# Antibody Fv mutations against a cupin type-2 domain protein

The target is a cupin type-2 domain-containing protein from a Poribacteria bacterium.

Target sequence: MPIIHWRDAVTRPRGDDPDGFAKQFVNRDMGATKLQMHVSSISPGKRAHPPHKHVEEEIMYVLSGSGTMQIDEEFTEVGKDSATFLPSWVFHGIENTGDEMLTYMVILEPKREE

Starting heavy (HC) and light (LC) chains, each numbered sequentially: VH: EVQLQQSGPELVQPGASVKISCKTSGYNFTIYTMHWVKQSHGKSLEWIGGILVSINKPSYKQSFKDKATLTVDKSSSTAYMELNSLTSEDSAVYYCATDEFLYWGQGTLVTVSA VL: DILLTQSPAILSVSPGERVSFSCRASQSVSDDLHWFQQRINGSPRLLIEYASTLQSGIPSRFSGSGSGTDFTLTINSVESEDIADYYCQQLYRLPYTFGSGTKLEIK

Folding the sequences together gives this model.
């Protein structure tokens, strides 16, 4: 299973966003130990989840649409081909403040199993 | 629709073995780890172990290492857990779960009669 | 092993009240803390993943918060269908562990 096409990637629906979803490409249940990757798509005015923080370093890369990235108390507009690095424990979130779907890739350290 | 259908209840004598099945449908069985969870009557849930289906690699909580054996049959999309040397302490409901515990089987009651 | 301590063991509330469930980890689990509902005779049902992400099909009256060691599940207006046991689970480090649970009762 090292190659997964978009249409074959497992889709997780989002509870507050009937058109929103996450597509899982790399996670611990697929055997990953050093990386996790998924793609999220969220509707205007939505978030995949509330802003948060965690120990894992994270990259967000916007594939399409536009929105607002929060890093601590700073809010910055992001759009296609914006890349964000989130160091360990930095408070962060992304919201679709545009008028079309915001789709972005997330790469991070996986949650540990050992 | 993802479904995990477990085998039916078991009434067994002490010292015997039991093999519980978990037949899956609605997703690619080989992508995820299948997890197994024990719930004794009136008690919390306890993770037994998981098997990474793609490479047939089990891992176990230390206390279950000599109690449980996890296997899979990819051709039938079915996971198995065998419990050996049964005692009254093994009487419980056993669940299979996958996709980071999003999908659960209905549970299999095992009763070890004295 | 990472111990998850849930308190109280039983919550007894009236319909429409706000209720909070506590889960405390013996060491940091980052945000890798999940909440489950289990109704009588049912399988566990994932409500919240990664401390705060609400699952599809779960009513918006449910929410989760916290990171590190101290986590809270909240129902902002309890309904009779919410009668169940509630468990937290950490997936941060093997072996995965569950809390002892909190039973929600409706007066």
């Amino acid at each position: 299973m090292p190659i997964i096409h978009w249409r074959d990637a497992v889709t997780r629906p989002r509870g507050d966003d009937p058109d929103g979803f996450a597509k899982q490409f790399v996670n611990r249940d697929m055997g990953a130990t050093k990386l996790q990757m998924h793609v999220s798509s969220i509707s205007p005015g939505k978030r995949a989840h509330p802003p948060h923080k965690h120990v894992e370093e994270e990259i967000m890369y916007v594939l399409s649409g536009s929105g607002t990235m929060q890093i601590d108390e700073e809010f910055t507009e992001v759009g296609k081909d914006s890349a964000t690095f989130l160091p360990s424990w930095v408070f962060h979130g992304i919201e679709n403040t545009g008028d079309e779907m915001l789709t972005y890739m997330v790469i991070l350290e996986p949650k540990r199993e050992e | 629709e993802v479904q995990l259908q477990q085998s039916g209840p078991e009434l067994v004598q002490p010292g015997a073995s039991v093999k519980i099945s978990c037949k899956t449908s609605g997703y690619n069985f080989t992508i995820y780890t299948m997890h197994w969870v024990k719930q004794s009557h009136g008690k919390s849930l306890e993770w037994i172990g998981g098997i990474l289906v793609s490479i047939n690699k089990p891992s176990y909580k230390q206390s279950f290492k000599d109690k449980a054996t996890l296997t899979v049959d990819k051709s039938s999309s079915t996971a198995y857990m065998e419990l050996n040397s049964l005692t009254s302490e093994d009487s419980a409901v056993y669940y299979c779960a996958t996709d980071e515990f999003l999908y659960w089987g209905q549970g299999t009651l095992v009763t070890v009669s004295a | 092993d990472i111990l998850l301590t849930q308190s109280p063991a039983i919550l007894s509330v009236s319909p429409g009240e706000r209720v909070s469930f506590s889960c405390r980890a013996s060491q940091s689990v980052s945000d890798d803390l999940h909440w489950f509902q289990q109704r009588i005779n049912g399988s566990p049902r994932l409500l919240i993943e990664y401390a705060s992400t609400l699952q599809s099909g779960i009513p918006s009256r449910f929410s989760g918060s916290g990171s590190g060691t101290d986590f809270t599940l909240t129902i902002n207006s309890v309904e009779s269908e919410d009668i169940a046991d509630y468990y937290c689970q950490q997936l941060y480090r093997l072996p995965y562990t569950f809390g002892s649970g909190t039973k929600l009762e409706i007066k």

All structures and effects described here are computed predictions, and none has been confirmed by experiment.

## Trial 1: HC p.Asp99Ile, HC p.Leu102Phe, LC p.Arg93Tyr

In CDR-H3, HC Asp99 forms a salt bridge with target Arg12 and backbone hydrogen bonds to Arg12 and Asp29 (residues without HC or LC are the target's). HC Leu102 grazes Arg12, and LC Arg93 in CDR-L3 grazes Arg112.

Together the mutations are predicted to stabilize the complex greatly, giving the first working design. HC Ile99 packs against Val10, HC Phe102 against Arg12, and LC Tyr93 against Arg112 and Glu114. Better packing plausibly outweighs the lost salt bridge, though no mutation is isolated.

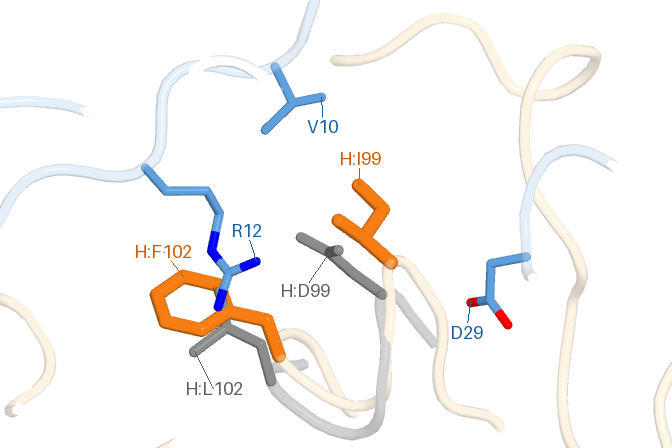
HC p.Asp99Ile and p.Leu102Phe near Val10, Arg12 and Asp29, with old side chains gray, new ones orange and target residues blue. Each close-up shows one of several predicted models, with close polar atoms joined by dashes; a bond that most other predictions lack is treated as absent in the text.

## Trial 2: HC p.Thr33Ser, HC p.Glu100Ile, LC p.Leu94Pro

HC Thr33 (CDR-H1) and HC Glu100 (CDR-H3) both pack against and hydrogen-bond to Asp29, and HC Glu100 pairs with Arg12. LC Leu94 (CDR-L3) rests on Arg28.

This set is predicted to destabilize the complex severely, leaving no reliable pose. Losing the charge pair or constraining CDR-L3 with proline could be responsible.

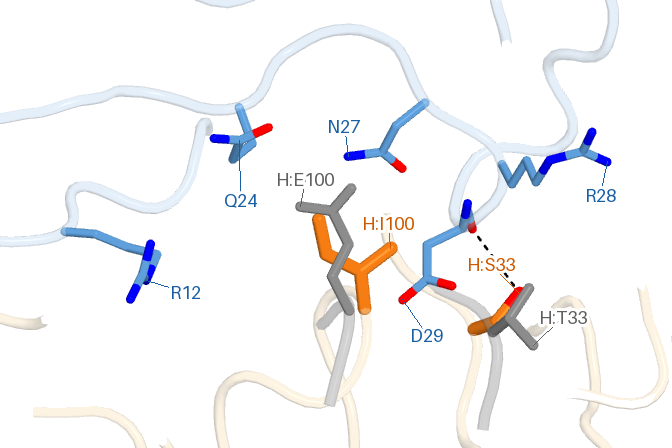
HC p.Glu100Ile and p.Thr33Ser near Arg12, Arg28 and Asp29.

## Trial 3: LC p.Leu91Lys, LC p.Tyr93Gln

Within CDR-L3, LC Leu91 hydrogen-bonds to Arg28 through its backbone, while LC Tyr93 lies against Arg112 and Glu114.

The pair is predicted to stabilize the complex and is carried forward. LC Lys91 keeps the backbone bond, LC Gln93 makes only glancing contacts, and LC Leu94 now reaches Glu114. The ring at LC 93 seems dispensable, but these contacts do not explain the gain.

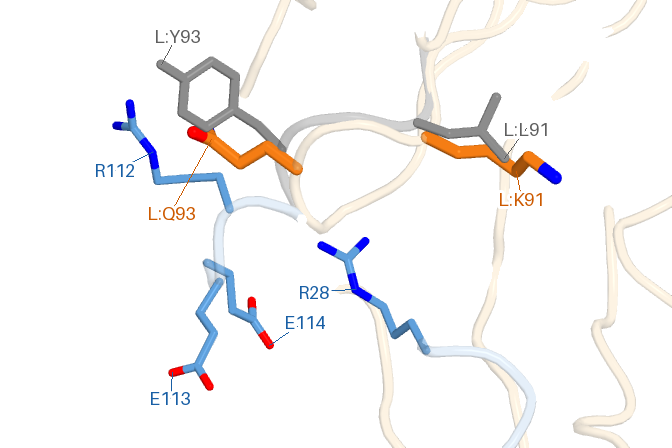
LC p.Tyr93Gln and p.Leu91Lys near Arg28, Arg112 and Glu114.

## Trial 4: HC p.Asn56Asp, LC p.Gln27Trp

Neither HC Asn56 (CDR-H2) nor LC Gln27 (CDR-L1) touches the target consistently.

These mutations are predicted to stabilize the complex, so both join the working design. LC Trp27 only brushes Arg112, HC Asp56 finds no steady partner, and HC Glu100 loses its backbone bond to Asp29. The benefit has no evident structural cause.

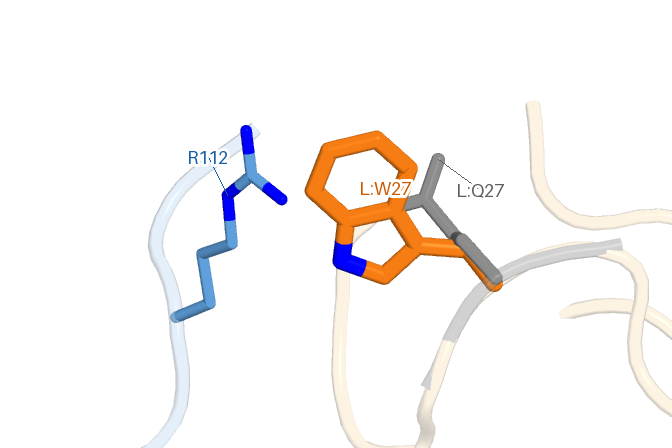
LC p.Gln27Trp near Arg112.

## Trial 5: HC p.Tyr32Phe, LC p.Leu54Lys

HC Tyr32 (CDR-H1) packs against Val10 and Met30 and hydrogen-bonds to the Val10 backbone. LC Leu54 (CDR-L2) shares a backbone hydrogen bond with Gly15.

The complex is predicted to be strongly destabilized. HC Phe32 preserves the packing but lacks the hydroxyl for the Val10 bond. LC Lys54 keeps its backbone bond and adds a salt bridge to Asp16, while LC Asp32 switches from Lys111 to Arg28. The missing hydroxyl is a plausible culprit.

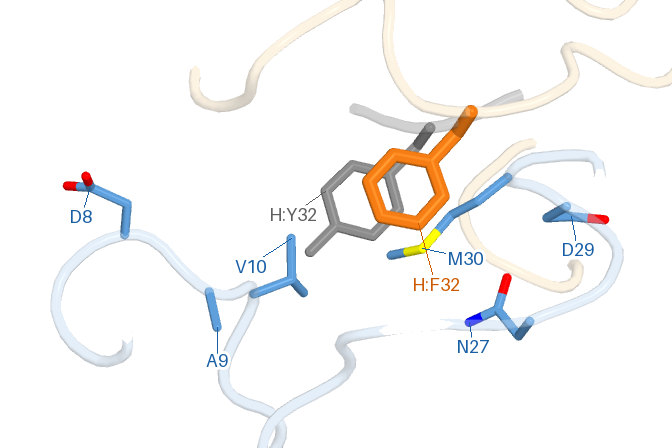
HC p.Tyr32Phe near Val10, Asp29 and Met30.

## Trial 6: HC p.Leu52Phe, LC p.Tyr92Phe

HC Leu52 (CDR-H2) covers Met30 and Gly31. LC Tyr92 (CDR-L3) packs against Val55 and Arg112, with backbone bonds to Arg28 and Arg112.

The two phenylalanines are predicted to destabilize the complex sharply. LC Phe92 retains those contacts, whereas HC Phe52 loses Met30. A rigid ring may fit the methionine less well than leucine does, although the LC hydroxyl could also matter.

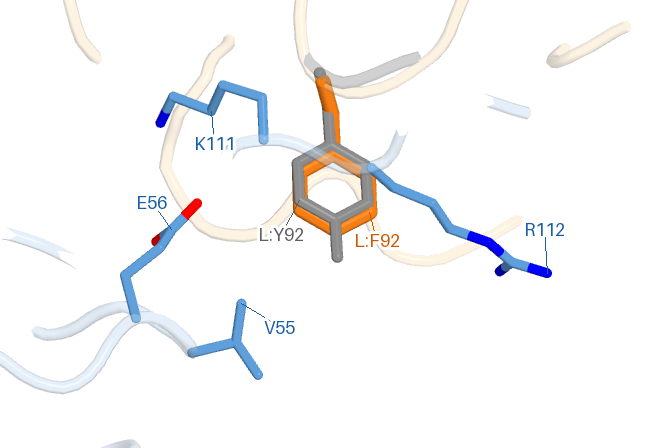
LC p.Tyr92Phe near Val55, Glu56, Lys111 and Arg112.

## Trial 7: HC p.Ser54Ile, HC p.Phe102Leu

HC Ser54 (CDR-H2) just reaches Met1, and HC Phe102 lies against Arg12.

A large destabilization is predicted, and the complex has no dependable pose. Isoleucine may crowd the target's N-terminus, and leucine offers arginine no aromatic face.

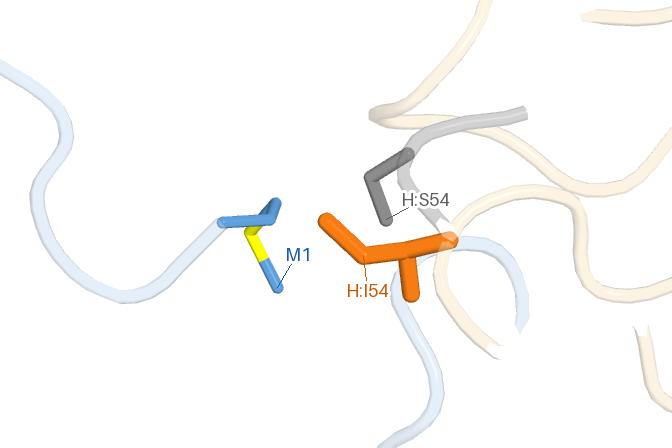
HC p.Ser54Ile near Met1.

## Trial 8: HC p.Phe102Leu, LC p.Trp27Gln

Both mutations restore starting residues, replacing the HC ring on Arg12 and the LC ring that skims Arg112.

The reversions are predicted to destabilize the complex heavily, again leaving the pose uncertain. Trial 7 shares HC p.Phe102Leu, which points to the Arg12 contact, though LC Trp27 arrived with a gain and may contribute.

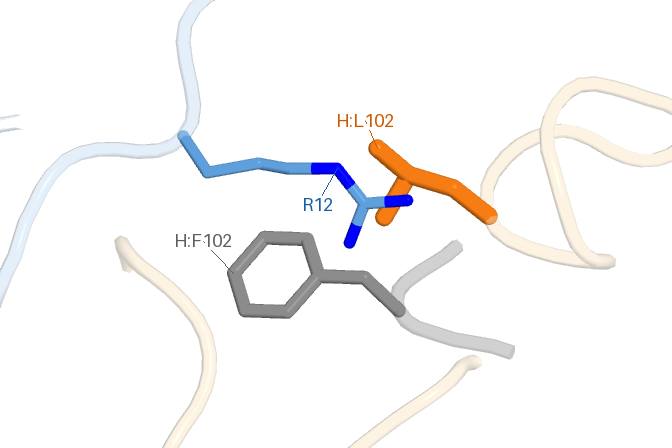
HC p.Phe102Leu near Arg12.

## Trial 9: LC p.Gln55Thr, LC p.Tyr96Glu

LC Gln55 (CDR-L2) hydrogen-bonds to Arg12. LC Tyr96 (CDR-L3) packs against Arg28 and hydrogen-bonds to Asp29.

This combination is predicted to destabilize the complex substantially. The shorter LC Thr55 only grazes Arg12 and Gly15, while LC Glu96 puts a negative charge beside Asp29. Lost hydrogen bonds and repulsion probably both count.

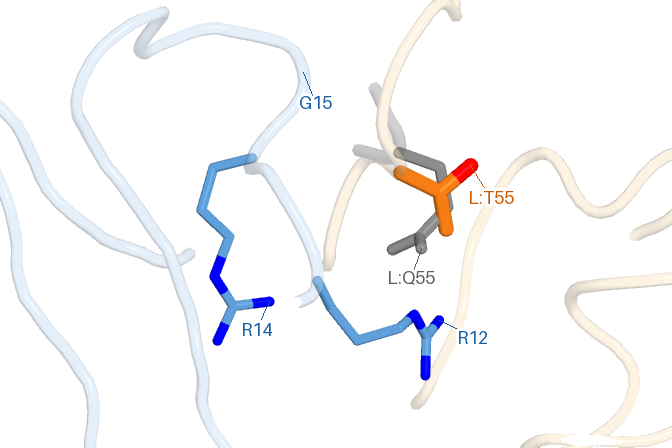
LC p.Gln55Thr near Arg12, Arg14 and Gly15.

## Trial 10: HC p.Thr33Ile, LC p.Ser52Asp, LC p.Leu94Phe

HC Thr33 holds Asp29, LC Ser52 (CDR-L2) touches Pro50, and LC Leu94 sits against Arg28.

The trio is predicted to destabilize the complex greatly, and no trustworthy pose emerges. Isoleucine lacks threonine's hydroxyl, and both it and phenylalanine may be too bulky around Arg28 and Asp29.

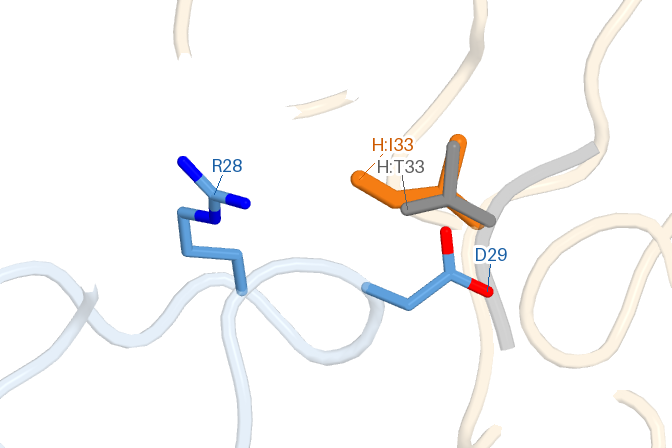
HC p.Thr33Ile near Arg28 and Asp29.

## Trial 11: HC p.Ile55Lys, HC p.Tyr103Thr, LC p.Ser56His

HC Ile55 (CDR-H2) and HC Tyr103 (CDR-H3) have no steady target partners. LC Ser56 (CDR-L2) packs against Pro13.

Here the mutations are predicted to stabilize the complex, and all are kept. LC His56 stays on Pro13, the new HC residues make no lasting contact, and HC Glu100 regains packing against Asp29. Histidine may cover proline better, but indirect effects are equally possible.

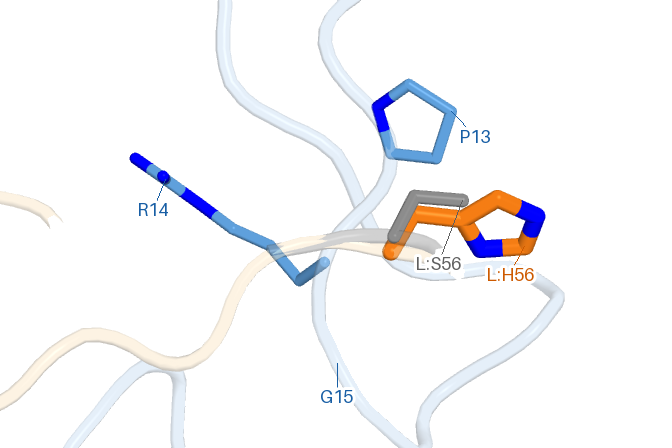
LC p.Ser56His near Pro13, Arg14 and Gly15.

## Trial 12: HC p.His35Arg, HC p.Ile99Trp, HC p.Phe102Thr

HC His35 (CDR-H1) packs against and hydrogen-bonds to Asp29. HC Ile99 contacts Val10, and HC Phe102 contacts Arg12.

The prediction is a severely destabilized complex without a credible pose. Although arginine complements Asp29 in charge, it and tryptophan may overfill the site, while threonine removes the ring beside Arg12.

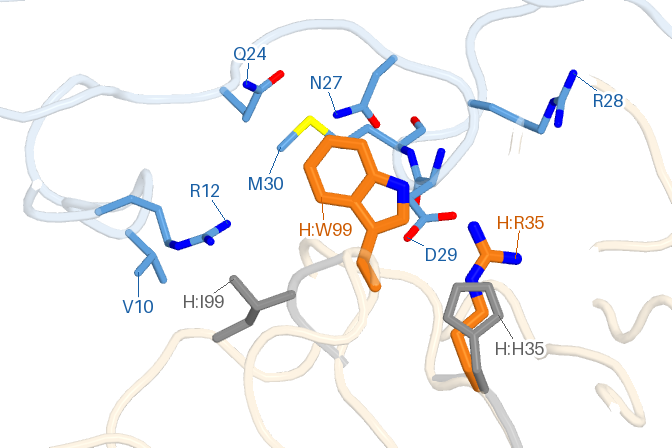
HC p.Ile99Trp and p.His35Arg laid onto the earlier design's pose, near Val10, Arg12 and Asp29.

## Trial 13: HC p.Tyr32Lys, LC p.Ser30Asn, LC p.Tyr92His

HC Tyr32 contacts Val10 and Met30. LC Ser30 (CDR-L1) hydrogen-bonds to Glu56 and the Val55 backbone, and LC Tyr92 packs against Val55 and Arg112.

These replacements are predicted to destabilize the complex markedly, with no well-defined pose. More polar residues may suit the Val10 and Val55 surfaces poorly, but the effects cannot be separated.

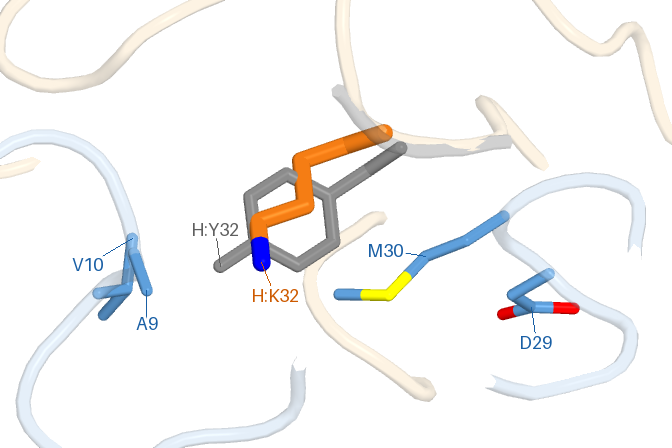
HC p.Tyr32Lys laid onto the earlier design's pose, near Val10, Asp29 and Met30.

## Trial 14: LC p.Tyr50Met, LC p.Ser52Asp

In CDR-L2, LC Tyr50 lightly touches Gln36 and Lys111, while LC Ser52 rests on Pro50.

Predicted stability is essentially unchanged, and the working design stays. LC Met50 skims Lys111, and LC Asp52 packs against His49 and Pro50 and hydrogen-bonds to His52. This edge appears tolerant, suggesting that the other mutations drove the loss in trial 10.

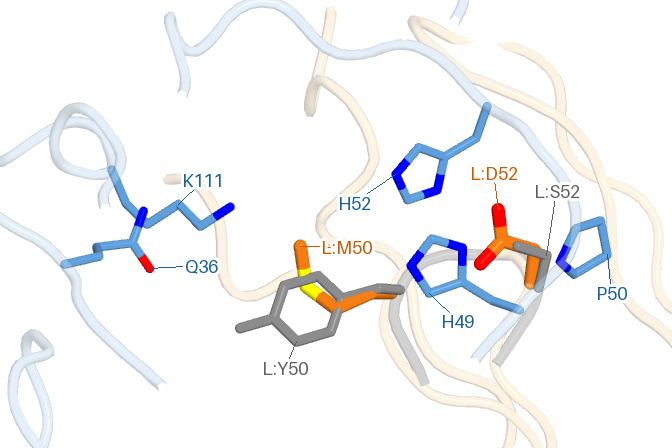
LC p.Ser52Asp and p.Tyr50Met near His49, Pro50, His52 and Lys111.

## Trial 15: LC p.Ser30Ile, LC p.His56Arg, LC p.Leu94Asp

LC Ser30 bonds to Val55 and Glu56, LC His56 packs against Pro13, and LC Leu94 against Arg28.

The set is predicted to destabilize the complex drastically, and its pose is unresolved. Isoleucine cannot make serine's side-chain hydrogen bonds, and aspartate, though attractive to Arg28, could be repelled by Asp29.

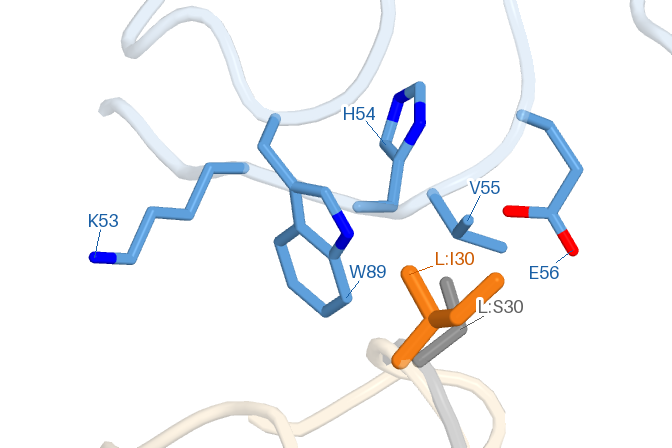
LC p.Ser30Ile laid onto the earlier design's pose, near His54, Val55 and Glu56.

## Trial 16: HC p.Thr33His, LC p.Gln55Trp, LC p.Leu94His

HC Thr33 engages Asp29, LC Gln55 hydrogen-bonds to Arg12, and LC Leu94 contacts Arg28.

Jointly they are predicted to destabilize the complex by a wide margin. HC His33 keeps the Asp29 contacts, but HC Ile31 loses Ile4 and Asp8, and HC Tyr32 loses its Val10 bond. LC Trp55 packs against Arg12 without hydrogen bonding, and LC His94 leaves Arg28. The added bulk may displace CDR-H1.

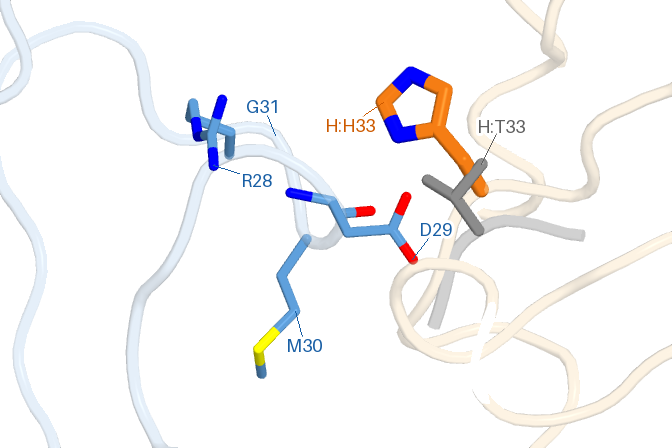
HC p.Thr33His near Arg28, Asp29 and Met30.

## Trial 17: HC p.Tyr32Asp, LC p.Glu49Asp, LC p.Thr53Asp

HC Tyr32 sits on Val10 and Met30, framework residue LC Glu49 pairs with Arg12, and LC Thr53 (CDR-L2) packs against Arg14.

The aspartates are predicted to destabilize the complex strongly. LC Asp49 keeps its salt bridge and LC Asp53 forms one with Arg14. However, HC Asp32 sits near the like-charged Asp29, and HC Ile31 loses Ile4, Asp8 and Met30. Disruption of CDR-H1 probably dominates.

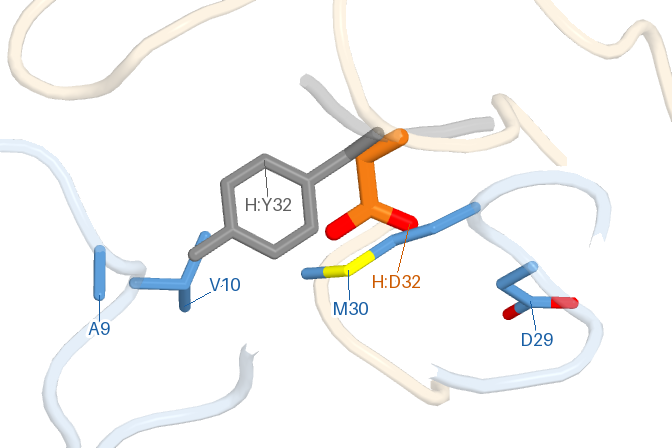
HC p.Tyr32Asp near Val10, Asp29 and Met30.

## The final design

The best design comes from trial 11 and carries forward mutations from trials 1, 3 and 4. Its interface is confidently modelled, and its complex is predicted to be far more stable than the starting one.

Final sequences: VH: EVQLQQSGPELVQPGASVKISCKTSGYNFTIYTMHWVKQSHGKSLEWIGGILVSKDKPSYKQSFKDKATLTVDKSSSTAYMELNSLTSEDSAVYYCATIEFFTWGQGTLVTVSA VL: DILLTQSPAILSVSPGERVSFSCRASWSVSDDLHWFQQRINGSPRLLIEYASTLQHGIPSRFSGSGSGTDFTLTINSVESEDIADYYCQQKYQLPYTFGSGTKLEIK

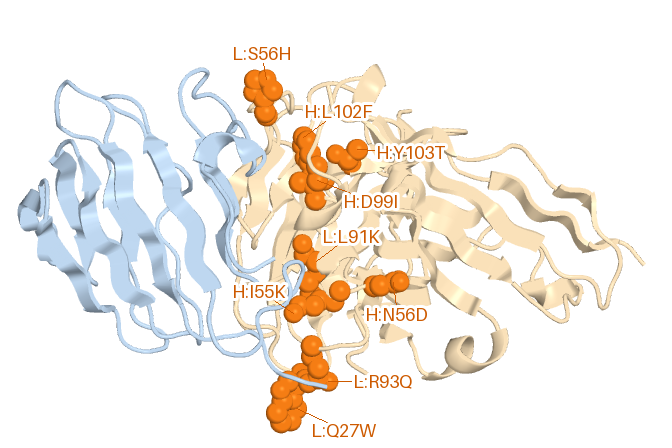
The final complex, with target pale blue, binder pale orange and side chains that differ from the start as orange spheres.

## What the predictions favor

Because mutations come in groups, these preferences are inferences. Around Arg28 and Asp29, the predictions favor compact hydrogen-bonding residues at HC Thr33 and HC His35, with LC Leu94 and LC Tyr96 packing against the arginine. The surface formed by Ile4, Val10 and Met30 suits aliphatic HC Ile31, HC Leu52 and HC Ile99, plus the ring and hydroxyl of HC Tyr32.

Arg12 favors mixed partners: aromatic HC Phe102, acidic HC Glu100 and LC Glu49, and polar LC Gln55. Near Val55, Glu56 and Arg112, the small hydroxyl side chain of LC Ser30 and the ring of LC Tyr92 are worth keeping. LC 50, 52 and 93 look more adaptable.

Avoid adding bulk or further negative charge around Asp29, removing the ring at HC 102, or giving up CDR-H1 contacts for a peripheral salt bridge.